The target was a YwqK family antitoxin from a toxin-antitoxin system of Ruminococcus albus. Its binding site spread across several strands and their neighbouring loops, mixing aromatic and charged side chains. The binder was a nanobody of 121 residues, numbered sequentially rather than by an antibody convention.

Target sequence: MKPSEIDVLSKEYVIEHGTEFHGEEICWGGDYGDLVCSSEGVPFTGLLFELYRNGNLAYYSYYEKGRQHGLSIRFHVSGNIESCGVFAGGFPVGKSYEWYDSGKLKLIRDHYKNDYHYKYTEYDENEDIVRQGEA

Starting nanobody: QVQLVESGGGLVQAGGSLRLSCAASGFTFDDLLTWWYRQAPGKEREWVAAIRWLTDRTWYADSVKGRFTISRDNAKNTVYLQMNSLKPEDTAVYYCNVIESYWFLPAKSYWGQGTQVTVSA

In silico complex, binder last:
Amino acid sequence: MKPSEIDVLSKEYVIEHGTEFHGEEICWGGDYGDLVCSSEGVPFTGLLFELYRNGNLAYYSYYEKGRQHGLSIRFHVSGNIESCGVFAGGFPVGKSYEWYDSGKLKLIRDHYKNDYHYKYTEYDENEDIVRQGEA
Amino acid sequence: QVQLVESGGGLVQAGGSLRLSCAASGFTFDDLLTWWYRQAPGKEREWVAAIRWLTDRTWYADSVKGRFTISRDNAKNTVYLQMNSLKPEDTAVYYCNVIESYWFLPAKSYWGQGTQVTVSA
């Protein structure tokens, strides 16, 4: 998958429609401590984001009832896409991808059980496979 | 197993300074979210400061802004809380909390044992 094939939200849209992480909105719950809550303990539903110091998006991720649900995208500090994947009920589903800052594919994870188990293929910047395995 | 050890607490007079440390071991993550919390006797626990390792962003509770600074030293796997201009109302047990693995891996939350800070008038 190439970065250009992903329908990436603009920084302006994310800032306008999302909630910026404030450091006090994380609370740990669930089996893996992965719930995101308001300061009053209400599980968060919405679009969450953070910014690097230079003002570029660091990531955005959809949440439902405190768990990731939907698209999650992380960016390099340059603003280029770094990783992309989909969650359901706090678990990764299908394939997730990582890219070098150059836009070349770095890593594919296949979450074949729709959980944290995965098979992976890792590439170097010459697009050659350097490792494969399962976790 | 990740373990966290807070240190640097003690007794200090009002207007003084202390530096708390939260040393971590047994983790291998490249991004962490670290919090300092405090709890005084008979009061609810309150957050004090946070640092996101990915972005170097820091956040502070209003009650400590301008007096406390959170920082990290990656070489020592340690997060610090520099506390200046201490007041008696800063008296509490201070805890660090670390959330490890925030993305496509299961998140894990770890707490230290706490370190006592007592500020005398």
């Amino acid at each position: 998958m190439k970065p250009s094939e992903i329908d990436v939200l603009s920084k302006e849209y994310v800032i306008e429609h999302g909630t910026e992480f404030h450091g006090e909105e994380i609370c740990w719950g669930g089996d893996y401590g992965d719930l995101v809550c308001s300061s009053e303990g209400v599980p968060f539903t919405g679009l969450l984001f953070e910014l690097y110091r230079n003002g570029n998006l660091a990531y955005y991720s959809y949440y439902e009832k405190g768990r990731q649900h939907g698209l999650s995208i992380r960016f390099h500090v340059s603003g280029n896409i770094e990783s992309c994947g989909v969650f359901a009920g706090g678990f990764p589903v299908g394939k997730s991808y990582e890219w070098y800052d150059s836009g070349k594919l770095k890593l594919i994870r296949d979450h074949y059980k729709n959980d944290y188990h995965y098979k992976y293929t890792e590439y170097d910047e010459n697009e050659d496979i350097v490792r494969q395995g399962e976790a | 197993q990740v373990q966290l050890v807070e240190s640097g607490g003690g007794l200090v007079q009002a207007g003084g300074s202390l530096r708390l440390s939260c040393a971590a071991s047994g983790f291998t993550f490249d991004d962490l979210l670290t919090w300092w919390y405090r709890q005084a006797p008979g009061k609810e626990r309150e957050w004090v400061a946070a640092i996101r390792w990915l972005t170097d962003r820091t956040w502070y509770a209003d009650s400590v802004k301008g007096r406390f600074t959170i920082s990290r030293d990656n070489a020592k796997n340690t997060v610090y809380l520099q506390m200046n201009s201490l007041k008696p109302e800063d008296t509490a047990v201070y805890y660090c909390n670390v959330i490890e693995s925030y993305w496509f891996l299961p998140a894990k939350s770890y707490w230290g044992q706490g370190t006592q800070v007592t500020v005398s008038a």

All structures and binding effects described here were computed, and none was measured. In the starting model, the binder's CDR1 lay against target F21 and I26, its CDR2 against E50 and Y52, and its CDR3 across the strands bearing F87 and S96. Each mutant was made from the best design so far, the incumbent, and compared with it.

Given W to K at position 103 and A to P at position 107, both in CDR3, the model expected improved binding. The tryptophan had rested on target Y59 and R74. The lysine kept R74, reached S83 and formed salt bridges with E82 and E98, while the proline gave up alanine's contact with target D34. A positive charge suited the glutamates, but neither mutation could be credited alone. This mutant became the incumbent.

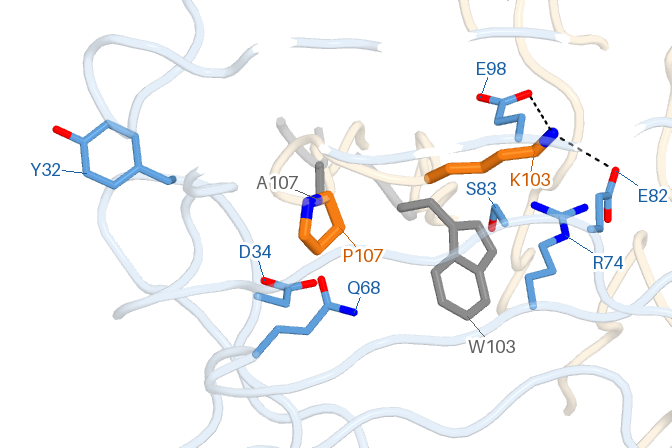
Positions 103 and 107 near target D34, R74, E82 and E98, with old side chains gray, new ones orange and target residues blue. Each close-up shows one of several predicted models, with close polar atoms joined by dashes; the text goes by what most predictions agree on, which may be fewer bonds.

With T to S at position 55, in CDR2, the predicted interaction was undermined. Both residues packed on target Y52, but binder D30 and L54 lost their salt bridge and packing, respectively, with target R74. Threonine's methyl group may have helped position the surrounding loops. The threonine stayed.

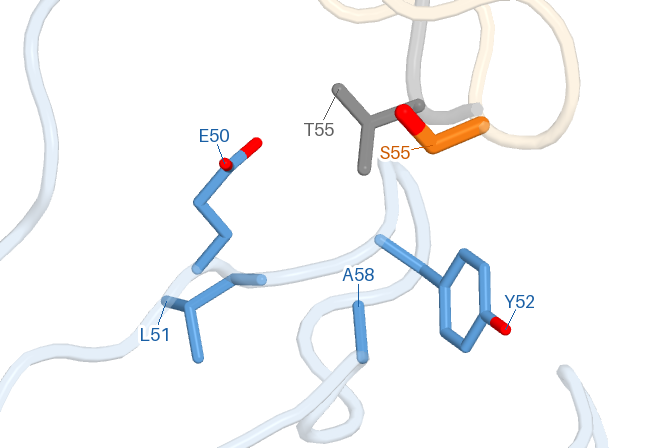
T to S at position 55, beside target E50, L51 and Y52.

Per the model, R to N at position 52, W to Q at position 59 and F to A at position 104 probably lowered affinity sharply. In the incumbent, CDR2's R52 paired with target E50 and W59 covered target F21, H22 and G23, while CDR3's F104 lay on target C84, G85, F87 and S96. The mutant could not be placed reliably and was discarded. It had shed a charge and two aromatic surfaces, any of which might have mattered.

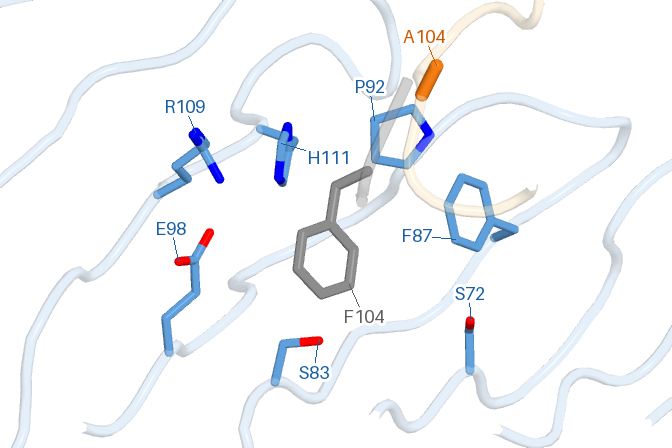
F to A at position 104, overlaid on the earlier pose near target F87 and P92.

When the mutant with R to Y at position 52 and I to E at position 99 was set against the incumbent, its predicted binding was far inferior. Tyrosine could not reproduce the salt bridge to target E50, and glutamate put a charge where CDR3's isoleucine had grazed the nonpolar target I26. With no dependable pose, these remained possible causes only. Neither mutation was kept.

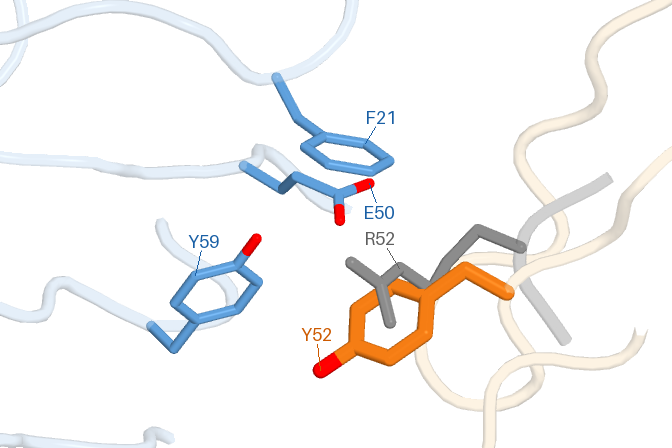
R to Y at position 52, with target F21, E50 and Y59.

Relative to the incumbent, L to Y at position 54, F to A at position 104 and P to F at position 107 greatly weakened the modelled association. Binder L54 had packed on target Y52 and R74, whereas P107 had no stable partner. The rejected mutant's placement was uncertain. Removing the F104 ring again was suggestive, although either added ring might also have crowded the interface.

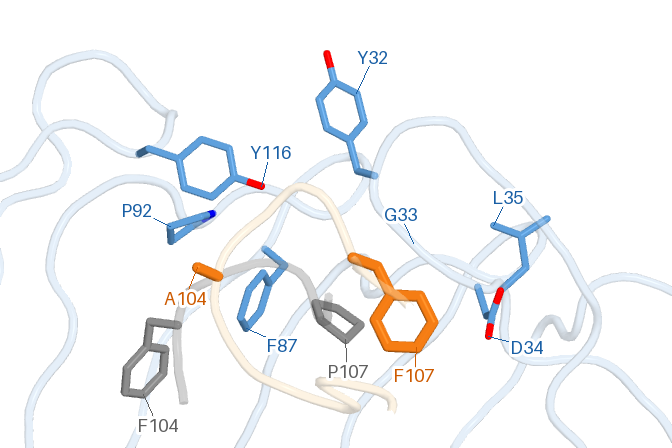
The mutations at positions 104 and 107, overlaid on the earlier pose near target Y32, F87 and P92.

In the mutant with L to R at position 32, Y to G at position 102 and S to N at position 109, the binder's predicted hold was stronger. Positions 32, in CDR1, and 102, in CDR3, made no lasting contact before or after. Position 109 exchanged a light touch on target D34 for one on Y32 and G33, and binder P107 settled against target Y32. Glycine may have let CDR3 adjust, but these small shifts did not clearly explain the gain. All three mutations entered the incumbent.

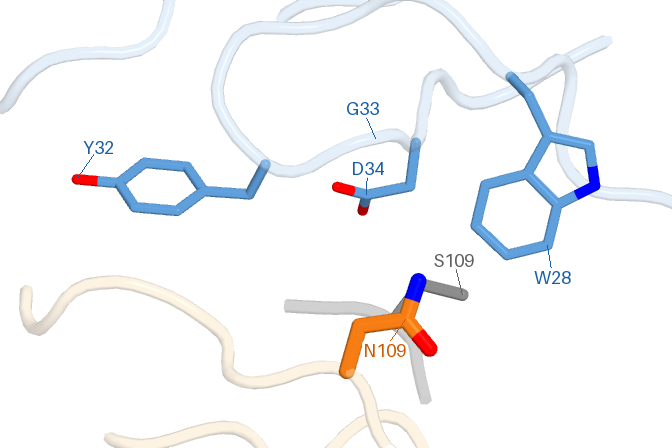
S to N at position 109, near target W28, Y32, G33 and D34.

Given W to H at position 59 and N to K at position 109, the model expected diminished binding. The smaller histidine ring kept target H22 but lost F21 and G23, and the lysine only brushed target D34. Elsewhere, binder D31 gained a salt bridge to target R74, while binder R57 traded its bridge to target E20 for a hydrogen bond to the L51 backbone. Reduced aromatic coverage was a plausible cause, and the incumbent stood.

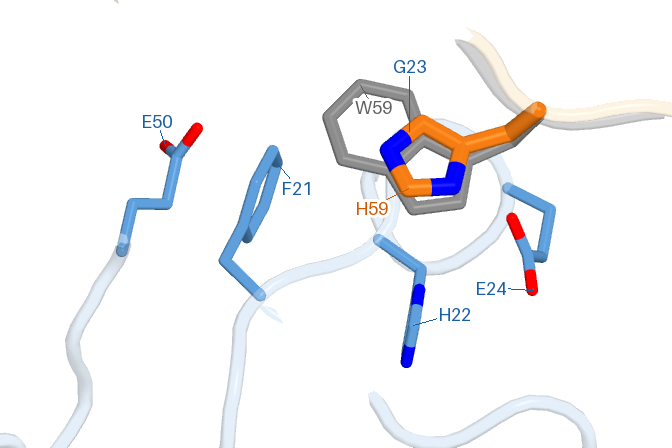
W to H at position 59, against target F21, H22 and G23.

With D to P at position 31, T to V at position 55 and N to L at position 109, the predicted interaction was severely undermined. In this incumbent, T55 hydrogen-bonded to target E50 and packed on L51 and Y52; binder D31 and N109 made only glancing contacts. Valine lacked the hydroxyl for that bond, and proline could have distorted CDR1. No trustworthy pose emerged to test either idea, and the mutant was dropped.

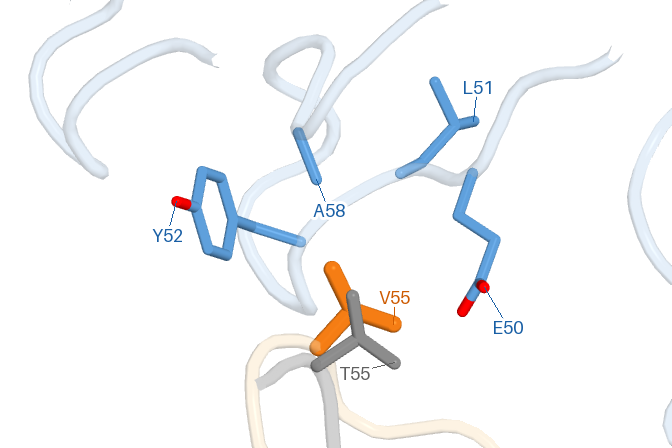
T to V at position 55, overlaid on the earlier pose beside target E50, L51 and Y52.

Per the model, K to Y at position 103 and L to T at position 105 probably reduced affinity a great deal. Tyrosine replaced the salt bridges to target E82 and E98 with hydrogen bonds to R74 and E82. Threonine kept target Y118 but lost leucine's packing on target R109. Binder D31 also took over from D30 at target R74, which binder L54 left. Either the bulkier 103 or the smaller, more polar 105 could have been responsible, and neither was retained.

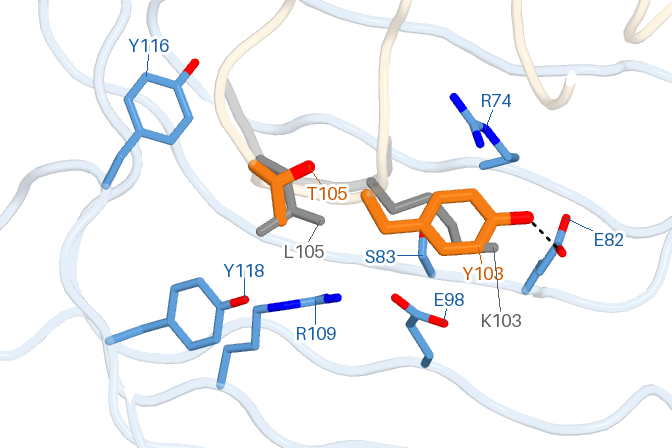
The mutations at positions 103 and 105, among target R74, E82, E98, R109 and Y118.

The mutant with W to Y at position 35, L to D at position 54 and F to Q at position 104 was compared with the incumbent, and its computed binding was much poorer. Binder W35 had covered target G23 and I26, L54 had met Y52 and R74, and F104 had nestled among S72, C84, G85, F87, P92 and S96. Each replacement offered less nonpolar surface, a likely reason why no convincing complex formed. The incumbent remained.

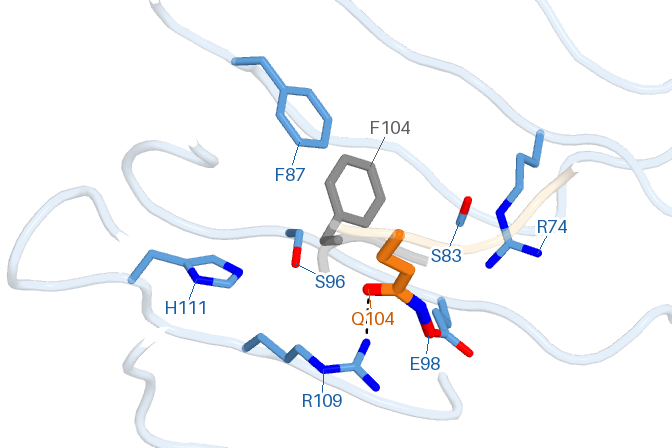
F to Q at position 104, near target S83, F87 and S96.

Relative to the incumbent, K to P at position 103 did not appreciably alter the predicted association. Proline lost both salt bridges but kept the packing on target S83 and E98 and the backbone hydrogen bond to target R109. It also removed a positive charge from beside target R74, perhaps offsetting the loss. The salt bridges thus appeared dispensable, although lysine was kept.

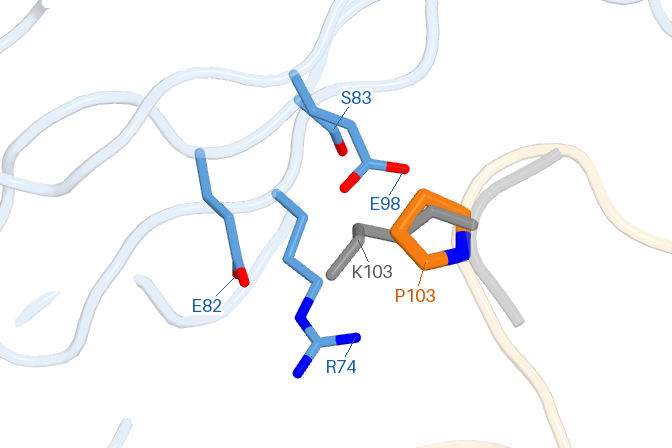
K to P at position 103, with target R74, E82, S83 and E98.

In the mutant with F to Y at position 29, in CDR1, the modelled hold on the target was stronger. Neither ring made steady contact with the target, yet binder N97 now packed on target W28 and binder N109 hydrogen-bonded to the backbone of target Y32. The added hydroxyl presumably acted indirectly, by a route the contacts did not reveal. This mutant became the incumbent.

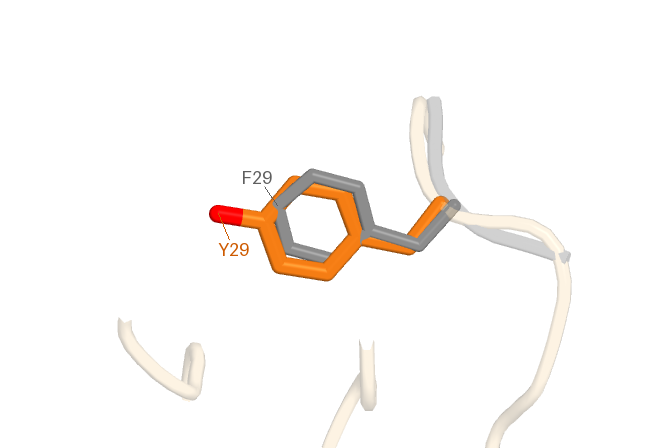
F to Y at position 29, with no target residue close enough to be drawn.

Given D to E at position 56, F to I at position 104 and P to L at position 106, the model expected greatly diminished binding. Binder D56 had paired with target R53, and P106 had packed on target Y32 and Y116. Isoleucine preserved the hydrophobicity of F104 but not its flat shape, and leucine relaxed proline's restraint on CDR3. The pose was too uncertain to apportion blame, and all three were discarded.

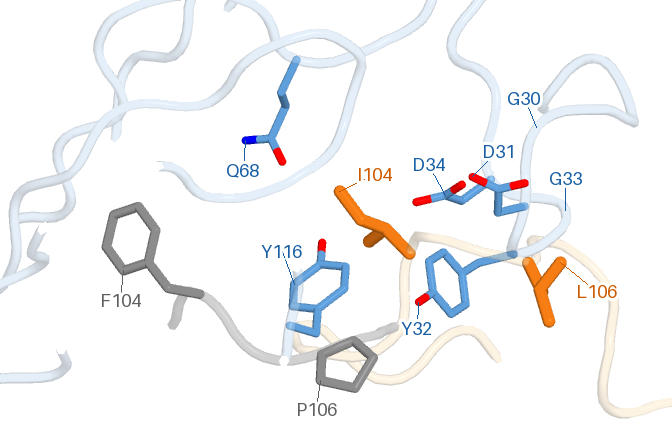
The mutations at positions 104 and 106, overlaid on the earlier pose near target Y32 and Y116.

With R to H at position 52, P to Y at position 106 and P to I at position 107, the predicted interaction was badly undermined. Histidine, shorter and mostly neutral, was a poor partner for target E50. Both prolines had rested on target Y32, and their replacement may have loosened CDR3. No reliable pose was found, and the incumbent stood.

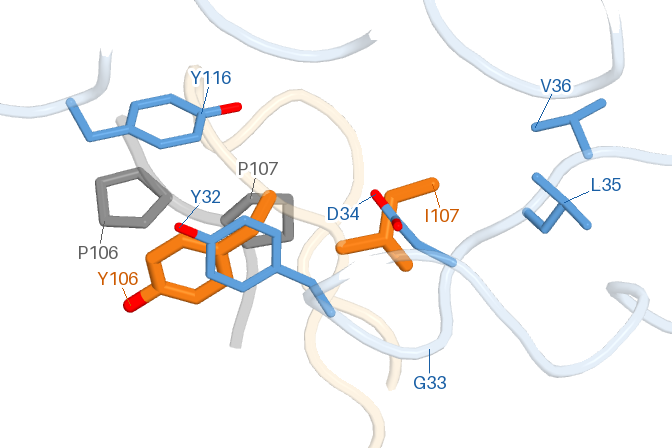
The mutations at positions 106 and 107, overlaid on the earlier pose near target Y32, D34 and Y116.

Per the model, L to G at position 54 probably lowered affinity. Glycine scarcely reached target Y52 and lost R74. Binder R57 gained packing on target R53, but the salt bridge from binder D56 to that arginine disappeared, as did the hydrogen bond from binder N109 to target Y32. Leucine's bulk apparently helped seat CDR2, and it was retained.

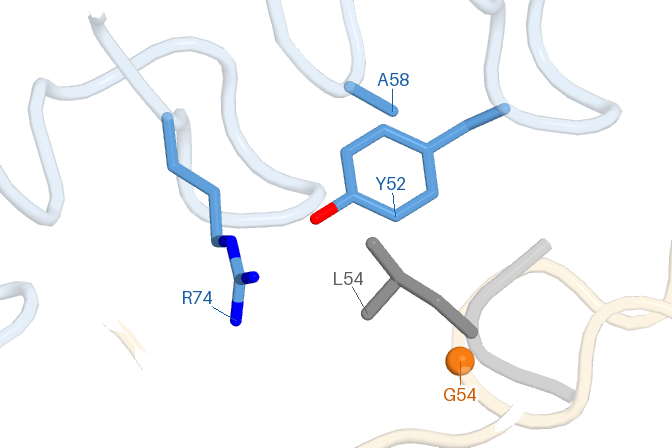
L to G at position 54, near target Y52, A58 and R74.

The best design overall therefore carried Y29, R32, G102, K103, P107 and N109. It had a confidently modelled interface and was predicted to bind far better than the starting nanobody.

Final sequence: QVQLVESGGGLVQAGGSLRLSCAASGFTYDDRLTWWYRQAPGKEREWVAAIRWLTDRTWYADSVKGRFTISRDNAKNTVYLQMNSLKPEDTAVYYCNVIESGKFLPPKNYWGQGTQVTVSA

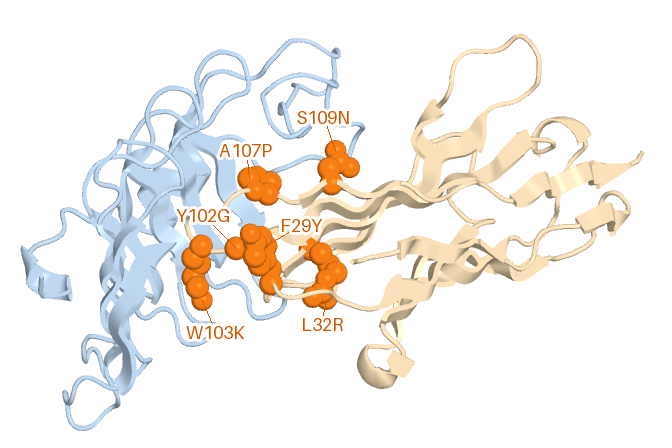
The final complex, with the target pale blue, the binder pale orange and side chains differing from the start as orange spheres.

For this target, the predictions favored an aromatic ring at binder position 104 against target F87 and P92, arginine at 52 opposite target E50, and tryptophans at 35 and 59 over the target loop around G23. They also favored leucine at 105 and prolines at 106 and 107, along target Y118, Y116 and Y32. These preferences came from combined mutations, so individual contributions remained uncertain. Single mutations more directly supported leucine at 54 and threonine at 55, both against target Y52, and tyrosine at 29, away from the interface. Position 103 accepted lysine or proline, both of which bonded to target R109 through the backbone. The changes to avoid, on these predictions, were trimming the side chains at 54 and 55, stripping nonpolar surface from the main packing sites, and giving up the positive charge at 52.